Side-chain edits in a minibinder against a Tepidiforma RimI-like enzyme

This site on the ribosomal protein S18 acetylase RimI-like enzyme from Tepidiforma mixes nonpolar side chains with charged groups and exposed backbone, spread over helix, strand and loop. A binder has to cover the nonpolar surface without stripping water from polar groups that it cannot pair.

Target sequence: MNETGDVSGVSIEEAALCDAVALVRLINLAYRVEDFFKAVDRTSLAEVRACFEREQFLVARDSEDELLGCIRFSAAPPEGHFGMLAVHPDAQGRGIARRLIESVEARCCQAGCRSLTLEVASPRTELLPLYQRFGFRVAGTRPWPDHALHELKQPAHFIVMSKSLTQPPAEGTHG

Starting binder, 75 residues: MSEEEREEAEFEIRAMLRELNRLQAMATDAATIAKVKAQYDKIMARVRELGLPLFEDITQQIWEVFARQHGLPTN

This is the structural model for those sequences.
Amino acid sequence: MNETGDVSGVSIEEAALCDAVALVRLINLAYRVEDFFKAVDRTSLAEVRACFEREQFLVARDSEDELLGCIRFSAAPPEGHFGMLAVHPDAQGRGIARRLIESVEARCCQAGCRSLTLEVASPRTELLPLYQRFGFRVAGTRPWPDHALHELKQPAHFIVMSKSLTQPPAEGTHG
Amino acid sequence: MSEEEREEAEFEIRAMLRELNRLQAMATDAATIAKVKAQYDKIMARVRELGLPLFEDITQQIWEVFARQHGLPTN
């Protein structure tokens, strides 16, 4: 997938709690691609509200303030994490996912994180080369939680992918 | 290779990776672990034949993680 599409007129900003309903709708729409192996939505309003207590969302919006994409992240050193990366189906192919990921990377670097991680549901094999193009490597696996096994239509686990983050040079060093 | 041919090749490899993932989820003894290795070898041979270096790297990374988890050689 070419991730260098035109993103002019798109802004990236932090979401607020008042965006939670719109976030749930966007995330569950984008994650319908998981219906072949899961019987439940990706998230709920309760879960998104809880995320705002300990994590953050970035959103991508167009010039008309329409929500085109989002990403949930935490920048808590030494390791950053993101998930719920969603791009509206009508907005795909425009480089929005790349901008969201790069914005999270920048936030994590500024916060002092040495790495950034994410988890891919194992049936989503198309995401592996996508994230590898962004510099992530497979770093581990994690079983599907026992309490959530009833959600699965087929066996699945999580693939953990990780990227080392380079700290910015101290101010005054030459490039 | 045409863009259509590349898409078809990648679709083939992704199907093989989904099978690898299924086998990994079920690997609990030497016999089931051997099935994972056999599928890994099939994928590696095929990605090299098709010339898909991103998938070759991904497949090797998946094997390295699995092999470490089970105390196996990573080559």

All structures and effects on binding are computed, and none has been tested by experiment. Each mutant is made from the running best, initially the starting binder, and compared with it. Edits always refer to binder residues.

(1) Asp57→Ala removes a carboxylate from binder helix 3, where it grazes target Gln132. The mutant ranks lower and is set aside. It has no reliable modeled placement, and so light an original contact does not explain the loss.

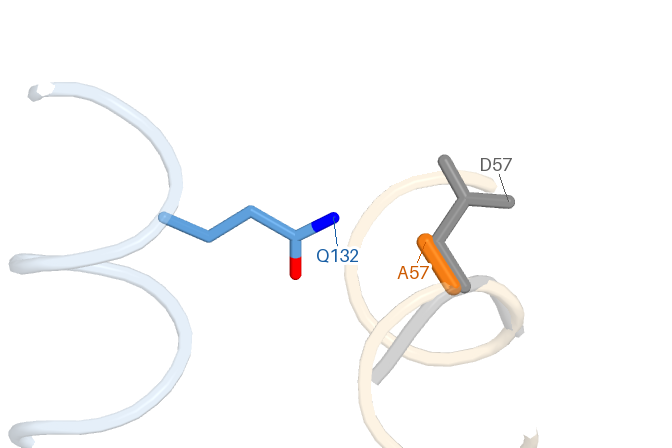
Asp57→Ala near target Gln132, with the mutant laid onto the earlier pose and the old side chain in gray, the new one in orange and target residues in blue. Only one of the repeated predictions is pictured each time, with dashes for its possible hydrogen bonds; the text counts only contacts that most of the models share.

(2) Leu17→His alters a helix 1 residue that lightly touches target Thr125. Predicted affinity falls, and leucine stays. The new contacts are uncertain, but a polar ring may be a poorer neighbor than leucine for the threonine methyl group.

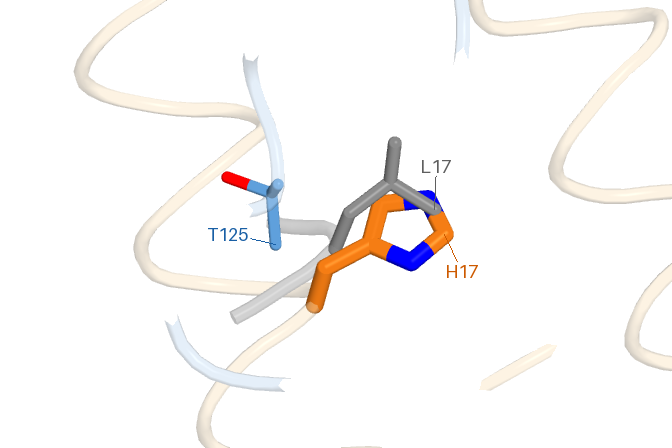
Leu17→His beside target Thr125.

(3) Leu54→His and Ile58→Met both lie in helix 3, where Leu54 rests against target Arg133 and Ile58 against target Leu128, Pro129 and Gln132. The pair comes out far behind in the prediction and is dropped. No dependable pose emerges. A long, flexible methionine might fit the target helix less snugly than branched isoleucine, although the histidine could equally be responsible.

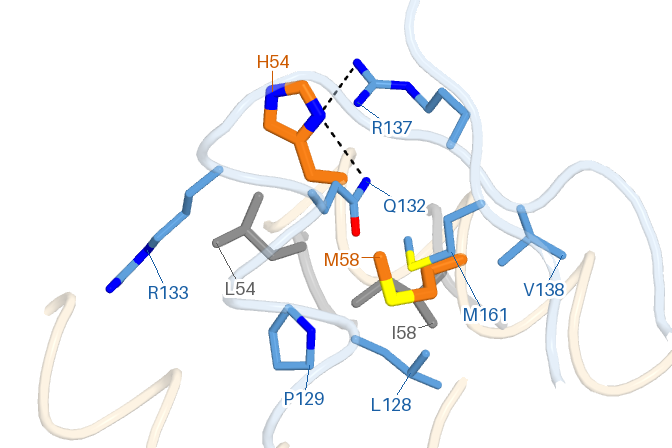
Leu54→His and Ile58→Met with target residues including Leu128, Pro129, Gln132 and Arg133.

(4) Arg18→Phe replaces a helix 1 residue that lies against target Thr125 and hydrogen-bonds to it, while Ile58→Gln changes the contact with target Leu128, Pro129 and Gln132. This mutant ranks far lower, leaving the running best unchanged. Its placement is unresolved. Phenylalanine cannot make the arginine's hydrogen bond, and glutamine brings an amide to a largely nonpolar patch, so either edit could be costly.

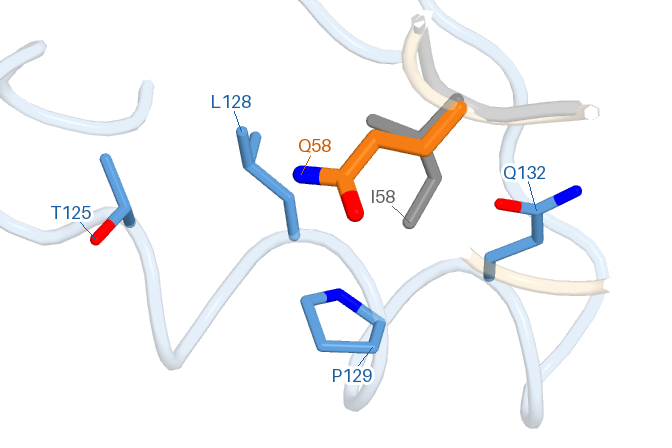
Ile58→Gln laid onto the earlier pose, with target Thr125, Leu128, Pro129 and Gln132.

(5) Ser2→Thr changes a loop residue with no steady target contact, and Arg14→Leu changes a helix 1 residue lying against target Thr125 and Glu126. Predicted affinity rises sharply, and both edits enter the running best. Thr2 also lacks a steady contact. Leu14 keeps the arginine's neighbors, reaches target Pro129 and adds a backbone hydrogen bond to Thr125. Elsewhere, binder Arg18 moves its hydrogen bond from Thr125 to the backbone of target Pro123, binder Gln61 bonds to target Gln132, and binder Asn21 loses contact with target His157. A compact nonpolar side chain plausibly suits the threonine and proline surface, though neither edit is tested alone.

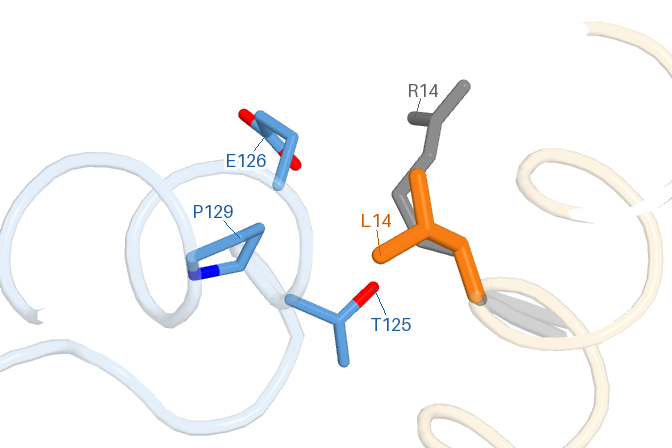
Arg14→Leu with target Thr125, Glu126 and Pro129.

(6) Leu17→Ser and Leu54→Asp replace leucines that now sit against target Thr125 and against target Pro129, Gln132 and Arg133, respectively. The mutant ranks far lower and is not kept. Ser17 still meets Thr125, but Asp54 makes only a backbone hydrogen bond to Gln132. Binder Leu14 loses its hydrogen bond and its Pro129 contact, and binder Arg18 its bond to target Pro123. These losses apparently outweigh a new salt bridge from binder Asp57 to target Arg137 and a contact between binder Ile62 and target Leu128.

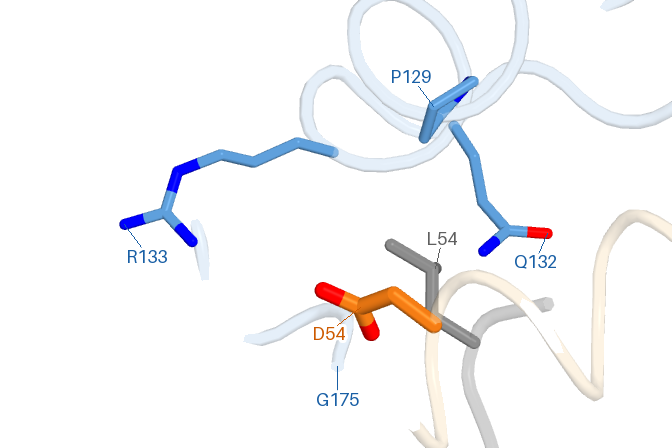
Leu54→Asp with target residues including Pro129, Gln132 and Arg133.

(7) Asn21→Tyr alters a helix 1 residue that touches target Ser122 and hydrogen-bonds to its backbone, and Phe55→Asp alters a helix 3 residue covering target Pro129. The prediction puts this mutant far behind, and both edits are discarded. Its contacts cannot be assigned with confidence. Tyrosine may be too bulky beside the loop, or a carboxylate may be a poor cover for proline.

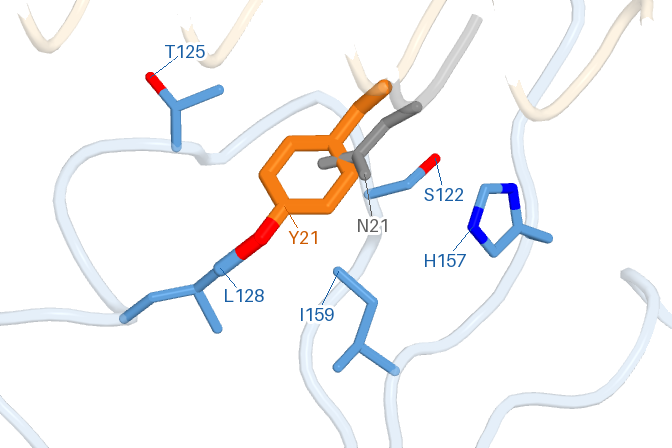
Asn21→Tyr with target Ser122, Thr125, Leu128, His157 and Ile159.

(8) Ile58→Phe, on its own, changes the side chain facing target Leu128, Pro129 and Gln132. Predicted affinity falls steeply, so isoleucine remains. The mutant has no trustworthy pose. Because both residues are nonpolar, the likely constraint is size or shape, with too little room for a rigid ring.

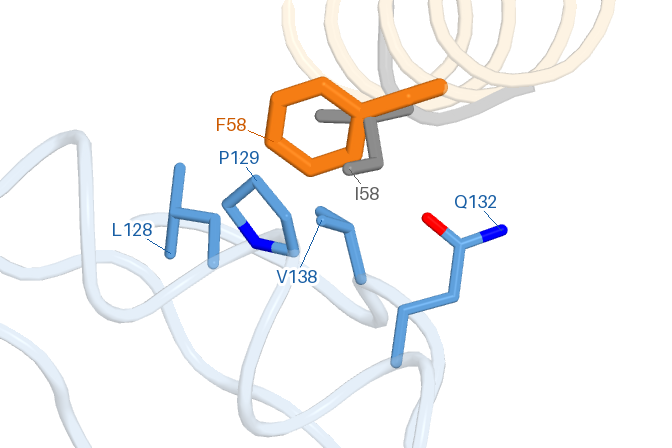
Ile58→Phe with target Leu128, Pro129, Gln132 and Val138.

(9) Leu54→Ala shortens the side chain lying across target Pro129, Gln132 and Arg133. The mutant ranks about level, and the running best keeps leucine. Ala54 gives up that packing and makes a backbone hydrogen bond to Gln132, while binder Gln61 loses its bond to the same residue. The leucine's packing thus seems dispensable, which suggests that mutant 6 suffers from the added charge or from Ser17.

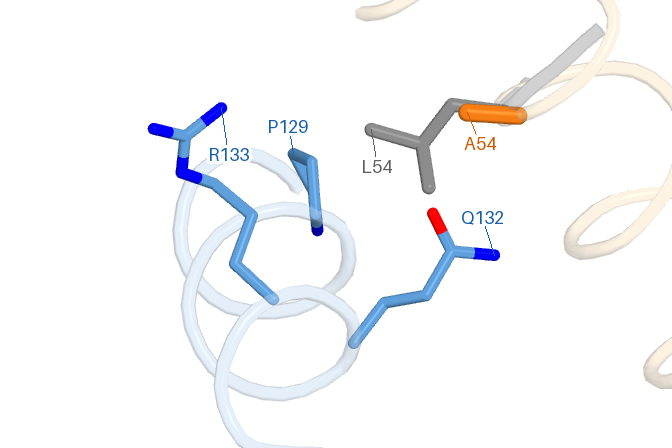
Leu54→Ala with target Pro129, Gln132 and Arg133.

(10) Ile62→Trp enlarges a helix 3 residue that meets Val138 on a target strand. It comes out far behind in the prediction and is not carried forward. No clear placement is found, perhaps because the indole is too large to let the helix lie close to the strand.

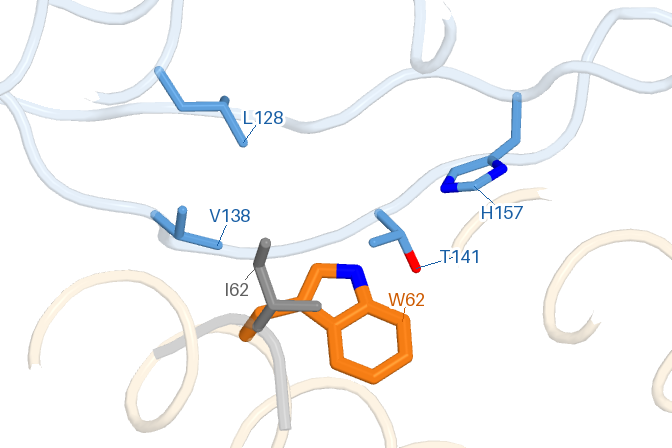
Ile62→Trp with target Leu128, Val138, Thr141 and His157.

(11) Ala25→Ser adds a hydroxyl to a helix 1 residue nestled against target loop residues Pro155 and Ala156. The mutant comes out ahead in the prediction and becomes the running best. Ser25 preserves those contacts and hydrogen-bonds to target His157. The gain probably comes from pairing a polar group while adding very little bulk.

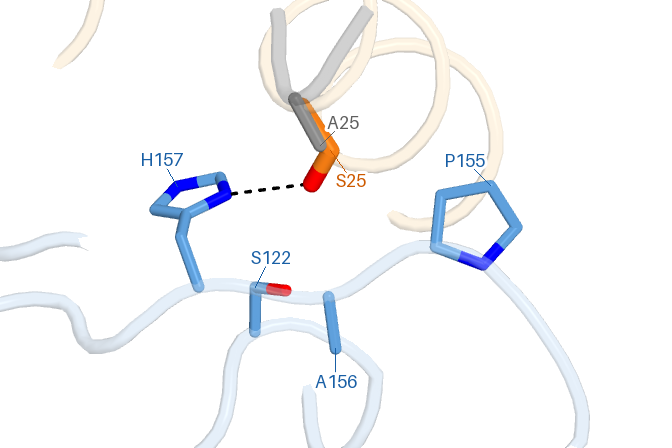
Ala25→Ser with target Ser122, Pro155, Ala156 and His157.

(12) Asn21→Leu removes the amide bonded to the backbone of target Ser122, and Leu54→Phe enlarges the residue beside target Pro129, Gln132 and Arg133. Predicted affinity is essentially unchanged, and neither edit is adopted. Leu21 lacks the hydrogen bond but touches target Ser122, His157 and Ile159. Phe54 keeps the leucine's neighbors and adds a backbone hydrogen bond to Gln132. Binder Arg18 meets target Thr125 as binder Leu17 leaves it, and binder Arg18 and Asp57 form salt bridges with target Glu126 and Arg137, respectively. The gains and losses may simply cancel.

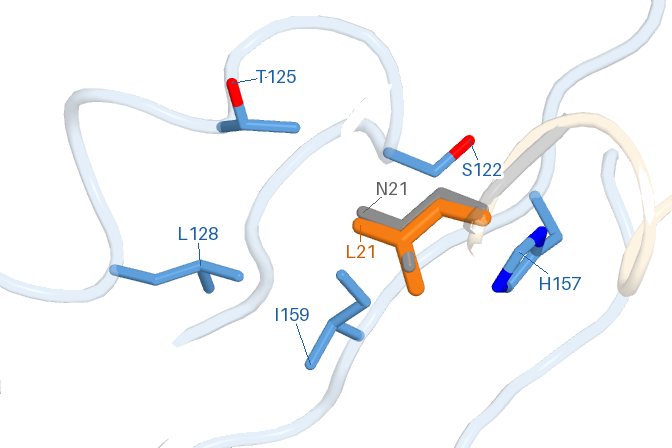
Asn21→Leu with target Ser122, Thr125, Leu128, His157 and Ile159.

(13) Ser25→Asn changes the residue that touches target Pro155 and Ala156 and bonds to His157, while Gln69→Ile replaces the helix 3 hydrogen-bond partner of target Thr141. The mutant ranks far lower and is set aside. Its pose is uncertain. Asparagine may crowd the loop, and an isoleucine side chain cannot hydrogen-bond, but the two effects cannot be separated.

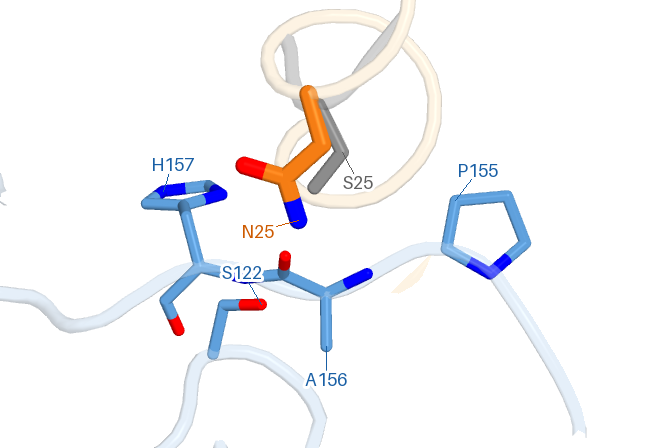
Ser25→Asn laid onto the earlier pose, with target Ser122, Pro155, Ala156 and His157.

(14) Asn21→His puts an imidazole in place of the amide bonded to the backbone of target Ser122. Predicted affinity falls, and asparagine is retained. His21 touches target Ser122, Thr125, His157 and Ile159 without making that bond, and binder Val65 gains contact with target Val138. Histidine may pay for burying unpaired polar atoms, a cost that the leucine of mutant 12 would avoid.

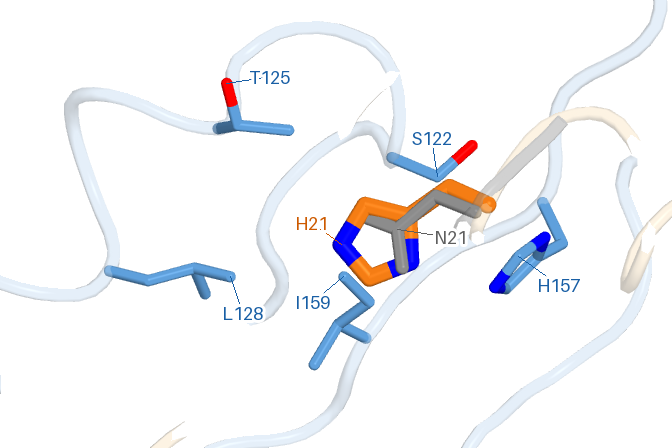
Asn21→His with target Ser122, Thr125, Leu128, His157 and Ile159.

(15) Arg18→Ala trims a residue now in only light contact with target Phe36, Pro123 and Thr125, and Gln69→Lys replaces the amide bonded to target Thr141. The pair comes out far behind in the prediction and is not kept. The binder takes a different pose, in which Ala18 brushes target Val33 and Lys69 has no steady partner. One or both original residues may help to set the binder's orientation.

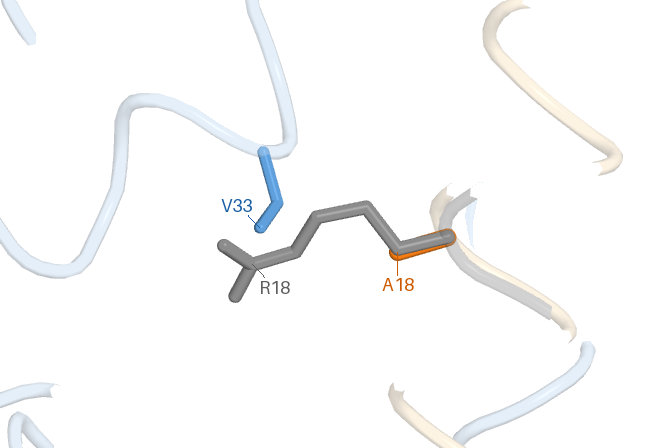
Arg18→Ala near target Val33, with the old binder laid onto the new pose.

The best design overall is mutant 11, which carries Ser2→Thr, Arg14→Leu and Ala25→Ser. It ranks far higher than the start, and its interface is predicted with confidence.

Final sequence: MTEEEREEAEFEILAMLRELNRLQSMATDAATIAKVKAQYDKIMARVRELGLPLFEDITQQIWEVFARQHGLPTN

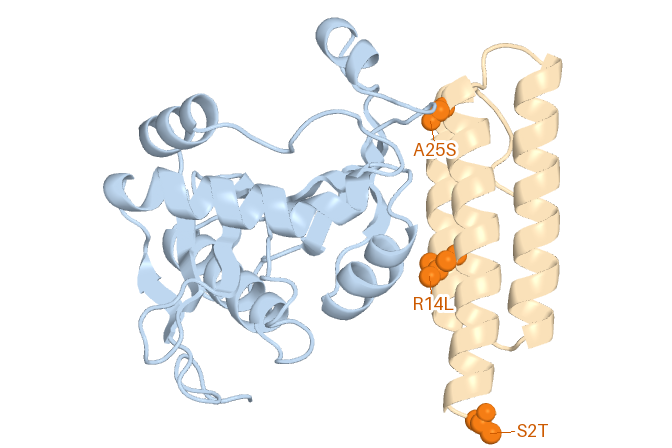
The whole final complex, with the target in pale blue, the binder in pale orange and the side chains that differ from the start as orange spheres.

The predictions favor medium-sized aliphatic side chains at the center of the interface: binder Leu14 against target Thr125, Glu126 and Pro129, binder Ile58 against target Leu128, Pro129 and Gln132, and binder Ile62 against target Val138. Around them, binder Leu17 covers target Thr125 and binder Phe55 covers target Pro129. Binder Met26, Gln61 and Val65 also contact the target but are never varied.

At the target's polar groups, the predictions favor hydrogen-bonding partners: binder Ser25 for target His157, binder Asn21 for the backbone of target Ser122, and binder Gln69 for target Thr141. The evidence for binder Leu14, Arg18, Phe55 and Gln69 comes only from paired edits. Binder position 54 is more permissive, accepting alanine, or phenylalanine together with Leu21. The changes to avoid in the binder are large aromatic rings at 58 and 62, histidine at 17 or 21, alanine at 57 and, less certainly, aspartate at 54 or 55.